The target is a type II toxin-antitoxin system RelE/ParE family toxin from bacteria.

Target sequence: MQNVVFYKTPEGKSEIIEFLDDLQGRVETDKNARILREKMISYMKALACYGTRIGRPRVKHLEGDLWELRVLRYRVLFFCRKNGEIVLLHCFLKKSQKTPRRELAKAKRNRNDYIERFGS

Starting nanobody (VHH), numbered sequentially along the chain: EVQLVESGGGLVQPGGSLRLSCAASGFTFSTSDMGWFRQAPGQEREFVAWITGGLDLTYYSDSAKGRFTISRDNAKNTVYLQMNSLKPEDTGVYFCAKSVGGGSYRDGRLSWGQGTQVTVSS

Co-folded model of the target and the binder:
């Protein structure tokens, strides 16, 4: 089972944990929020079990060590460390066929910060 | 300001069970990765079990798999280690740990409790 880590800023904030918490706050009144949260957590747990061997269509390679987890209309960008750990970097709603450059840039900034503080 | 206070250790016969608790304060508990390490006399502190914040994913050393269960209660700011089928080689001081700065338990800095003694003796 591979370690799955939420990226946190130096101040300790995790964009993805905050997103999941927002969904949790709406699960009693918003069926779509409940379903999205359940699937997102389920797919993140599958990453812990299988890593990128989950394969398409759930997991897609982007470039280098960067990957995309596909959950309904949402994408979770992550990278694989050399030790096999998976670091979840950024989550966004997909509006186009390709991952927008700004979302990729955000994930790269988070990956670079993680590597600087904890190594590749 | 970070405090980790372990309890629940003691003397138990082989095959017995113990439940360790770690009461935590001084940090945001629910999003912190936490776990247990142990140290036998004359040996290095070794990993036992880990639980992530947010997803509650659990990880175990080979010696702990199948016998030990880590869990957390965010309402009580407490991490537990249920230890079953205890063996003499499980004897040692058990330390609660939390990650510092968001790294993993393998390469991040850790904050430690004072430990609780577990002795498994026939």
């Amino acid at each position: 089972m591979q370690n799955v880590v939420f990226y946190k800023t130096p101040e300790g904030k995790s964009e993805i944990i905050e997103f999941l918490d927002d969904l949790q706050g709406r699960v009693e009144t918003d069926k779509n929020a409940r379903i999205l949260r359940e699937k997102m957590i389920s797919y993140m747990k599958a990453l812990a079990c299988y890593g990128t061997r989950i394969g398409r269509p759930r997991v897609k390679h982007l470039e280098g060590d960067l990957w995309e987890l596909r959950v309904l209309r949402y994408r979770v960008l992550f990278f694989c460390r050399k030790n096999g750990e998976i670091v979840l970097l950024h989550c966004f709603l997909k509006k186009s066929q390709k991952t927008p450059r700004r979302e990729l840039a955000k994930a790269k900034r988070n990956r670079n910060d993680y590597i600087e503080r904890f190594g590749s | 300001e970070v405090q980790l206070v372990e309890s629940g250790g003691g003397l138990v016969q082989p095959g017995g069970s113990l439940r360790l608790s770690c009461a935590a304060s001084g940090f945001t508990f629910s999003t912190s990765d936490m776990g247990w390490f142990r140290q036998a006399p004359g040996q290095e502190r070794e990993f036992v079990a880990w639980i992530t914040g947010g997803l509650d994913l659990t990880y175990y050393s080979d010696s702990a798999k199948g016998r030990f269960t880590i869990s957390r209660d965010n309402a009580k700011n407490t991490v537990y280690l249920q230890m079953n089928s205890l063996k003499p080689e499980d004897t040692g001081v058990y330390f609660c740990a939390k990650s510092v700065g968001g790294g993993s338990y393998r390469d991040g800095r850790l904050s430690w409790g004072q430990g609780t003694q577990v002795t498994v003796s026939s």

All structures and binding outcomes here are computed predictions, and none has been measured in the laboratory.

## Candidate 1: S32D

S32D is likely a setback. Binder S32, in CDR1, only grazes target K8, and the aspartate that replaces it finds no lasting partner. Elsewhere, binder Y59 loses both its packing against target Q2 and its hydrogen bond to that residue's backbone. Placing an acid near a lysine evidently does not guarantee a salt bridge. The starting sequence remains the working design.

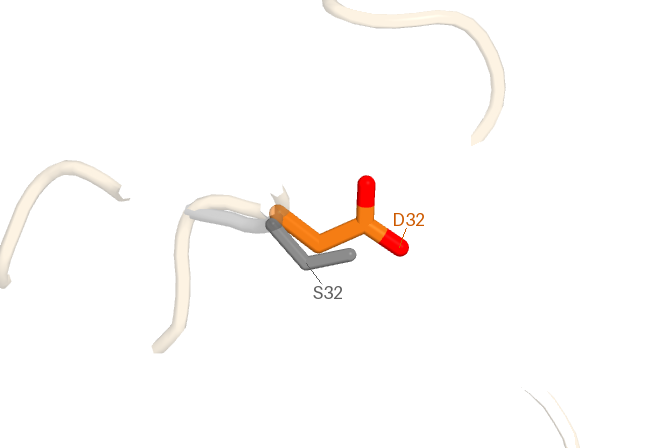
S32D, with the old binder laid onto the new pose, the old side chain gray and the new one orange; target residues, blue in close-ups, are too distant to appear here. In every panel, a dashed line is a polar contact in that particular model; only those that persist from model to model count as bonds in the text.

## Candidate 2: D107G

Given D107G, the candidate is expected to fall far short of the working design in binding the target. Binder D107, in CDR3, forms a salt bridge with target R81 while lying near the like charge of target E85. Glycine removes both interactions, and no reliable binding arrangement emerges. This suggests that the attraction is worth more than the repulsion costs, and D107 stays.

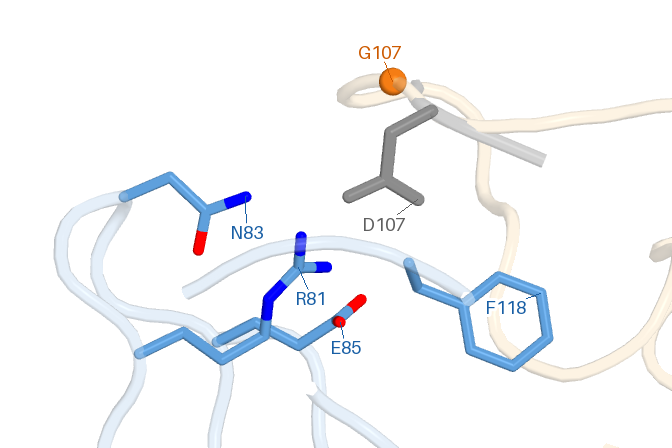
D107G, with target R81, N83, E85 and F118.

## Candidate 3: G53M

Under G53M, predicted binding to the target is essentially unaffected. Binder G53, in CDR2, makes slight contact with target F6, whereas methionine rests against target I17. Binder T31 loses its own contact with I17, while binder R109 gains a hydrogen bond to the backbone of target R117 and packing against target F118. The gains and the loss may offset each other, and the edit is not carried forward.

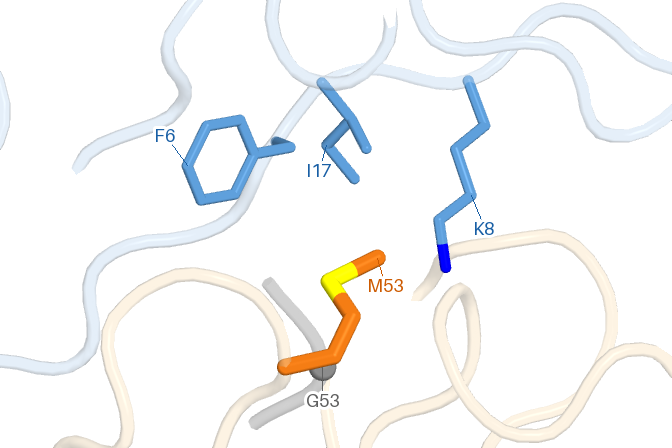
G53M, with target F6, K8 and I17.

## Candidate 4: Y105H

With Y105H in place, the target is predicted to be engaged far less well than by the working design. Binder Y105, in CDR3, only brushes target N3, yet with histidine there the binder cannot be placed with any certainty. So slight a contact does not explain so large a loss. The larger ring may help to shape the loop, and tyrosine is retained.

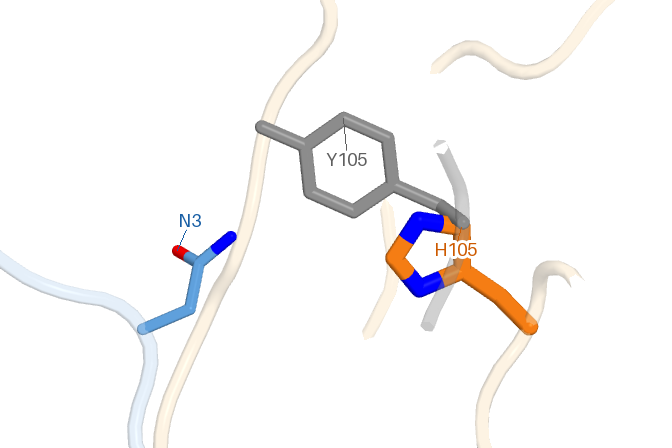
Y105H beside target N3.

## Candidate 5: L57E

L57E is likely a major setback. Binder L57, in CDR2, lies against target V4 and K45, while the glutamate candidate has no dependable fit. Glutamate could in principle pair with lysine, but valine and the hydrocarbon stem of lysine offer a nonpolar surface that probably suits leucine better. The working design keeps L57.

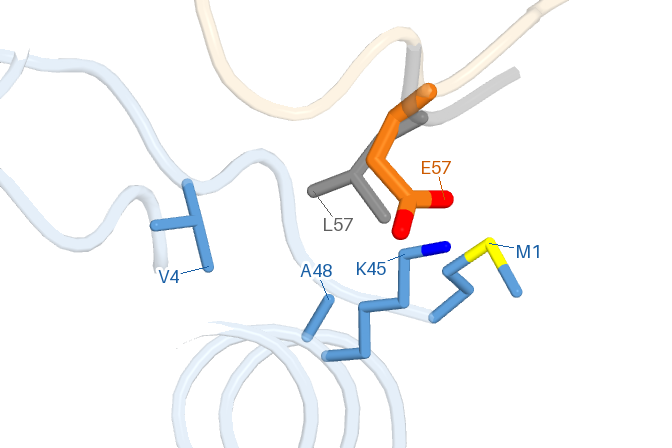
L57E, with target M1, V4, K45 and A48.

## Candidate 6: D107Y

Given D107Y, binding is expected to fall well below that of the working design. Tyrosine brings a ring and a hydroxyl to this CDR3 position, but no charge to sustain the salt bridge with target R81, and the modelled complex becomes uncertain. Added bulk appears to be no substitute for the carboxylate, so the edit is dropped.

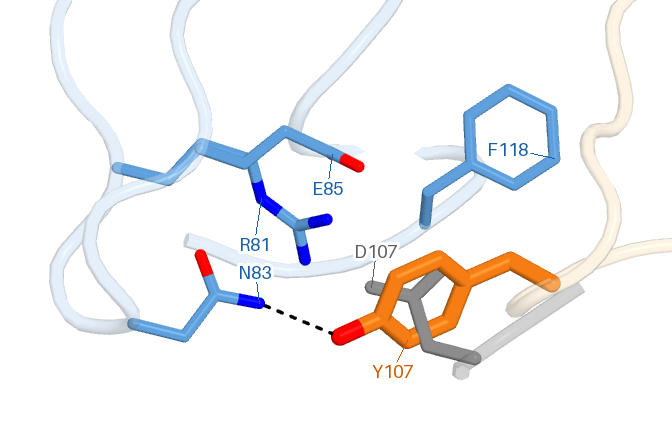
D107Y, with target R81, N83, E85 and F118.

## Candidate 7: G102W

Under G102W, computed binding to the target is worse. Binder G102, in CDR3, sits in light contact with target V5, K8, Y114 and F118. Tryptophan instead meets target S42 and K45, with the binder docked differently. The original site probably lacks room for the large ring, and the new contacts come with a poorer arrangement. G102 stays.

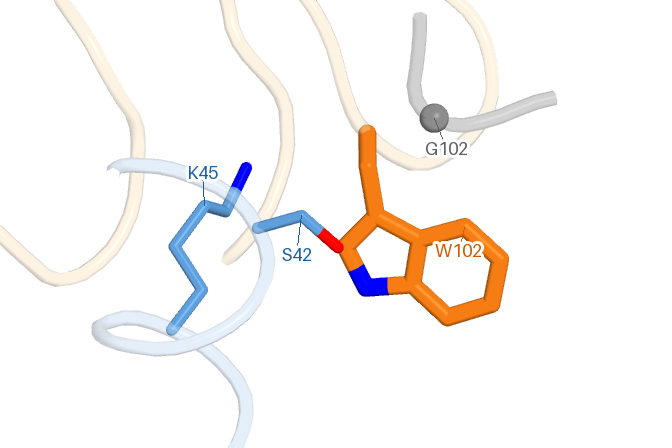
G102W beside target S42 and K45, with the old binder laid onto the new pose.

## Candidate 8: Y105N

With Y105N in place, predicted engagement of the target is much poorer than for the working design. The marginal contact between binder Y105 and target N3 gives way to an ill-defined complex. Asparagine, like histidine, can form hydrogen bonds, so that ability alone seems insufficient here. Tyrosine's size and shape may be what matters, although the contacts cannot establish this. The edit is set aside.

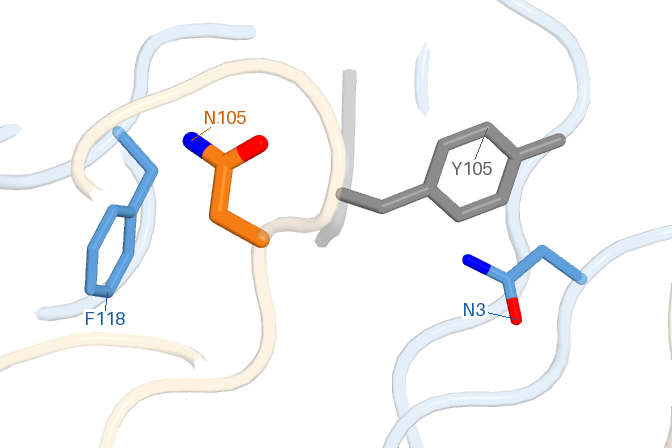
Y105N laid onto the earlier design's pose, with target N3 and F118.

## Candidate 9: G54N

G54N is likely a step backward. Binder G54, in CDR2, just reaches target F6, and with asparagine the binder finds no convincing position on the target. A polar amide may be a poor neighbour for the phenyl ring, since it would shed water without gaining good hydrogen bonds in return. The working design is unchanged.

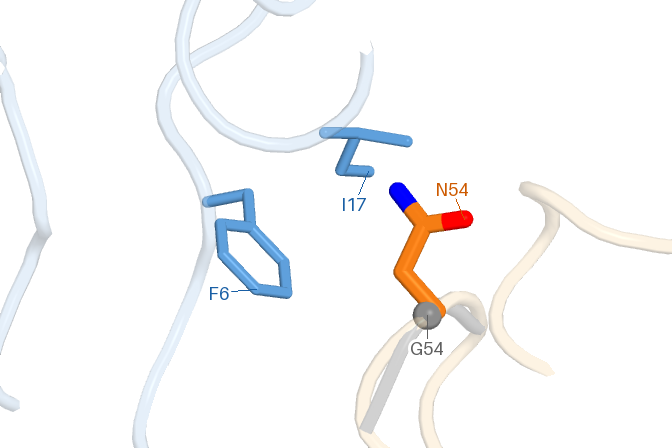
G54N laid onto the earlier design's pose, with target F6 and I17.

## Candidate 10: G101L

Given G101L, the candidate is expected to bind less well than the working design. Binder G101, in CDR3, hydrogen bonds through its backbone to target R117, whereas the leucine candidate has no trustworthy placement. Glycine allows backbone angles that other residues resist, so a side chain here may distort or crowd the loop. G101 is kept.

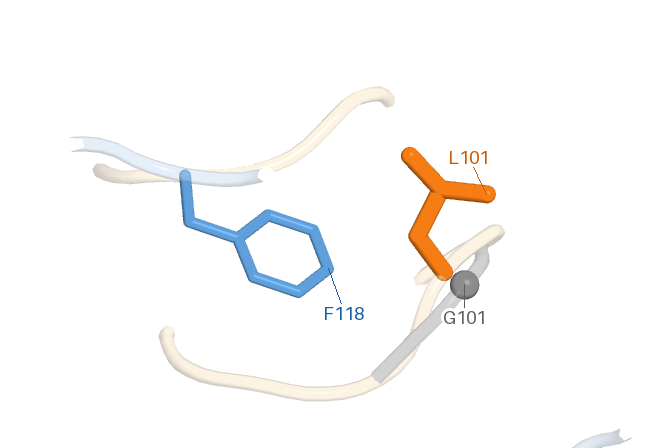
G101L laid onto the earlier design's pose, with target F118.

## Candidate 11: D107I

Under D107I, predicted binding is far worse. Nonpolar isoleucine cannot reproduce the salt bridge from binder D107 to target R81, and the docking is again unresolved. Small, aromatic and branched replacements have now all fared badly, which points to their shared lack of negative charge as the cause. Aspartate remains.

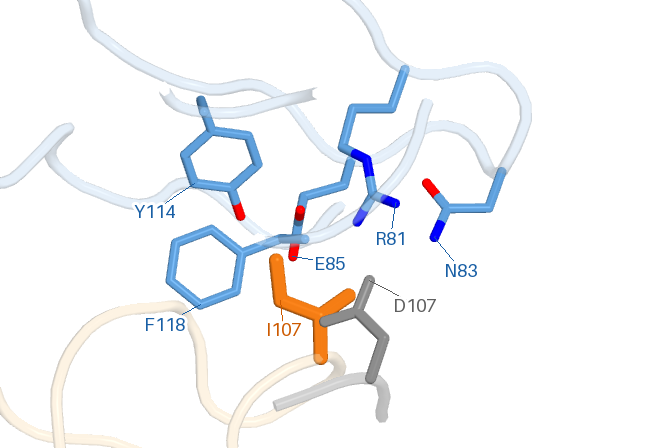
D107I, with target R81, N83, E85, Y114 and F118.

## Candidate 12: G101P

With G101P in place, the target is expected to be held far more weakly than by the working design. Where binder G101 makes a backbone hydrogen bond to target R117, proline yields no credible complex. Its ring restricts the backbone and removes the amide hydrogen. Together with the leucine result, this suggests that CDR3 needs glycine's flexibility or small size here, and the edit is discarded.

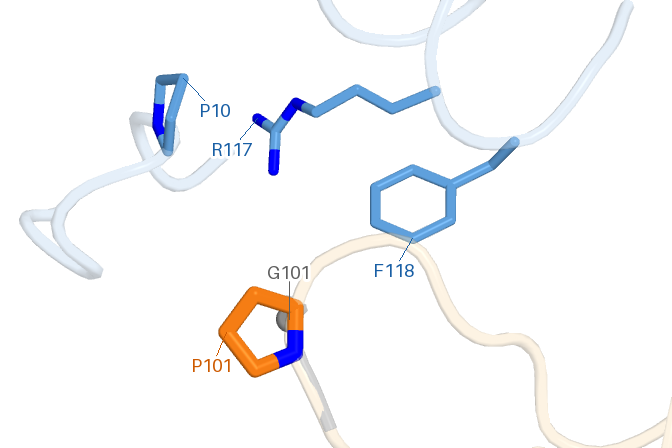
G101P laid onto the earlier design's pose, with target P10, R117 and F118.

## Candidate 13: G103E

G103E is likely a setback. Binder G103, in CDR3, skims target Y114 and F118, while glutamate leaves the binder's position in doubt. A long, charged side chain is probably hard to accommodate against these aromatic residues of a target helix. The edit is not kept.

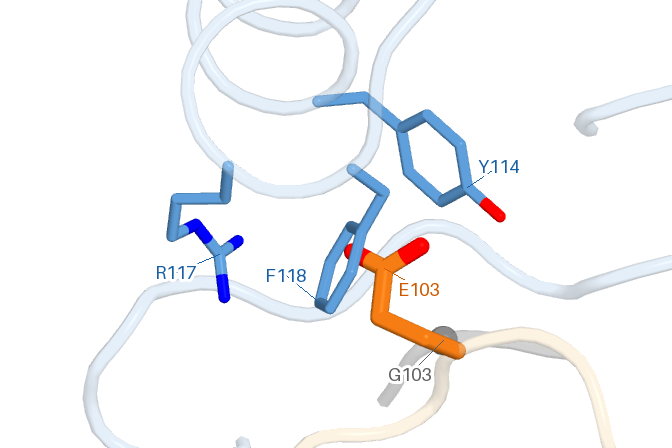
G103E laid onto the earlier design's pose, with target Y114, R117 and F118.

## Candidate 14: G103A

Given G103A, the candidate is expected to surpass the working design in binding the target. Alanine turns glycine's faint contact with target F118 into close packing. Binder G101 loses its backbone hydrogen bond to target R117, but binder G102 gains one to target Y114. Binder R109 also bonds to the backbone of R117 and leans on F118.

A methyl group seems to suit this aromatic surface where glutamate does not. The same R109 contacts appear with G53M without a net gain, so they may not be enough by themselves. This candidate becomes the working design.

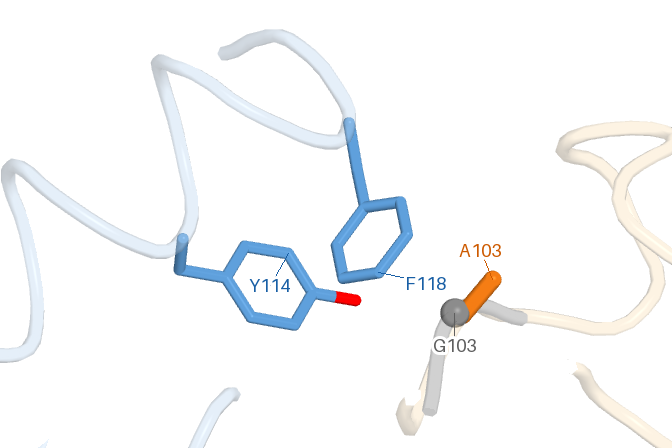
G103A, with target Y114 and F118.

## Candidate 15: G54L

Under G54L, predicted binding to the target is far better. Glycine at this CDR2 position scarcely meets target F6, whereas leucine nestles against F6 on a strand and target I17 and L20 on a helix. Covering this hydrophobic patch plausibly outweighs the loss of the backbone hydrogen bond from binder T31 to target K8. The contrast with asparagine, which is similarly branched but polar, supports that reading. The working design now carries G54L/G103A.

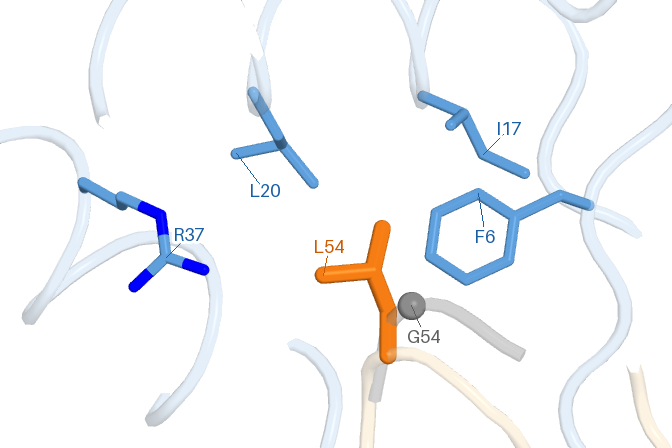
G54L, with target F6, I17, L20 and R37.

## Candidate 16: R109Y

With R109Y in place, the target is predicted to be engaged about as well as by the working design. Tyrosine at this CDR3 position preserves the packing against target F118 but gives up arginine's hydrogen bond to the backbone of target R117. Meanwhile, binder S104 gains a hydrogen bond to target N3. Either the exchange is even or the packing matters most. The working design keeps R109.

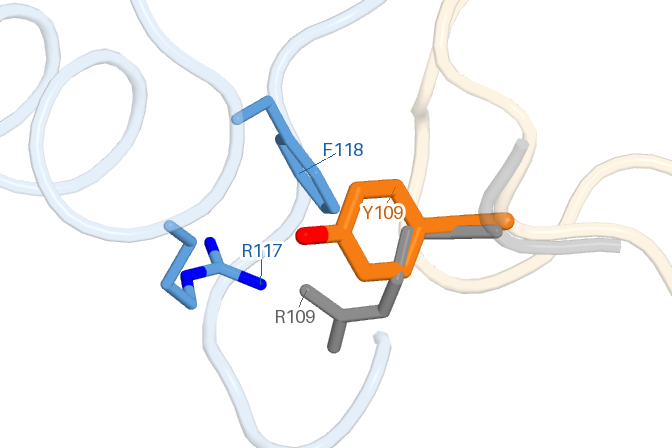
R109Y, with target R117 and F118.

## Candidate 17: L54P

L54P is likely a wash. Proline maintains leucine's contacts with target F6 and I17 but does not reach target L20, and binder Y105 no longer rests against target N3. A compact nonpolar ring thus appears sufficient in this part of CDR2, suggesting that covering F6 and I17 supplies most of the benefit. Leucine is retained.

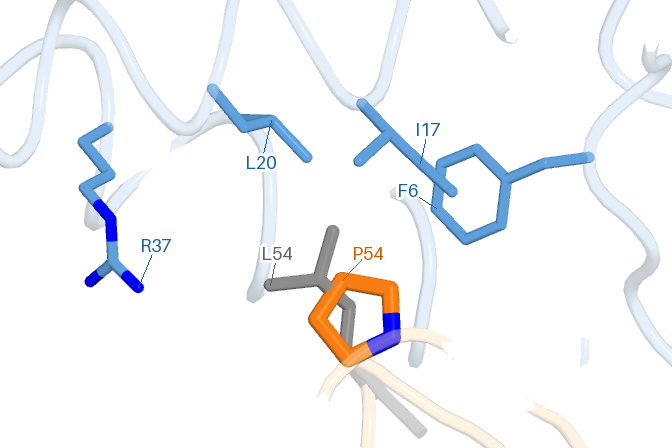
L54P, with target F6, I17, L20 and R37.

## The resulting design

The best design overall is G54L/G103A, which has a confidently modelled interface and is predicted to bind far better than the starting nanobody.

Final sequence: EVQLVESGGGLVQPGGSLRLSCAASGFTFSTSDMGWFRQAPGQEREFVAWITGLLDLTYYSDSAKGRFTISRDNAKNTVYLQMNSLKPEDTGVYFCAKSVGGASYRDGRLSWGQGTQVTVSS

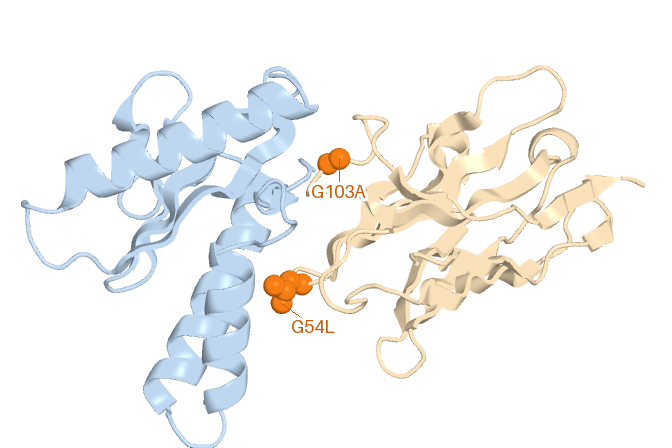
The final complex, with the target pale blue, the binder pale orange and the side chains changed by G54L/G103A as orange spheres.

## What the target wants from a binder

The predictions favor a nonpolar face on CDR2. Binder L54 covers target F6, I17 and L20, with proline serving about equally well, and binder L57 lies along target K45. Binder L55 contacts target V4, F6, I41 and M44, binder Y59 holds the target's N-terminal residues, and T31 of CDR1 meets target I17, although no edit tests these positions.

In CDR3, the predictions favor small residues near target Y114 and F118: glycine at binder positions 101 and 102, and alanine at 103. They also favor tyrosine at 105, for reasons the contacts leave unclear, and aspartate at 107 to pair with target R81. Binder S104 and R106, both untested, engage target E85 through a hydrogen bond and a salt bridge, respectively. Binder position 109 accepts either arginine or tyrosine against target F118.

The edits to avoid, by these predictions, are those that remove the charge at binder position 107, shrink Y105, or add bulk or rigidity to the glycines at 101 and 102. Acidic side chains at 32, 57 and 103 are also disfavored, as is a polar amide at 54. The predicted gains come from giving a glycine beside hydrophobic target surface a nonpolar side chain, at positions where there is room for it and new surface to cover.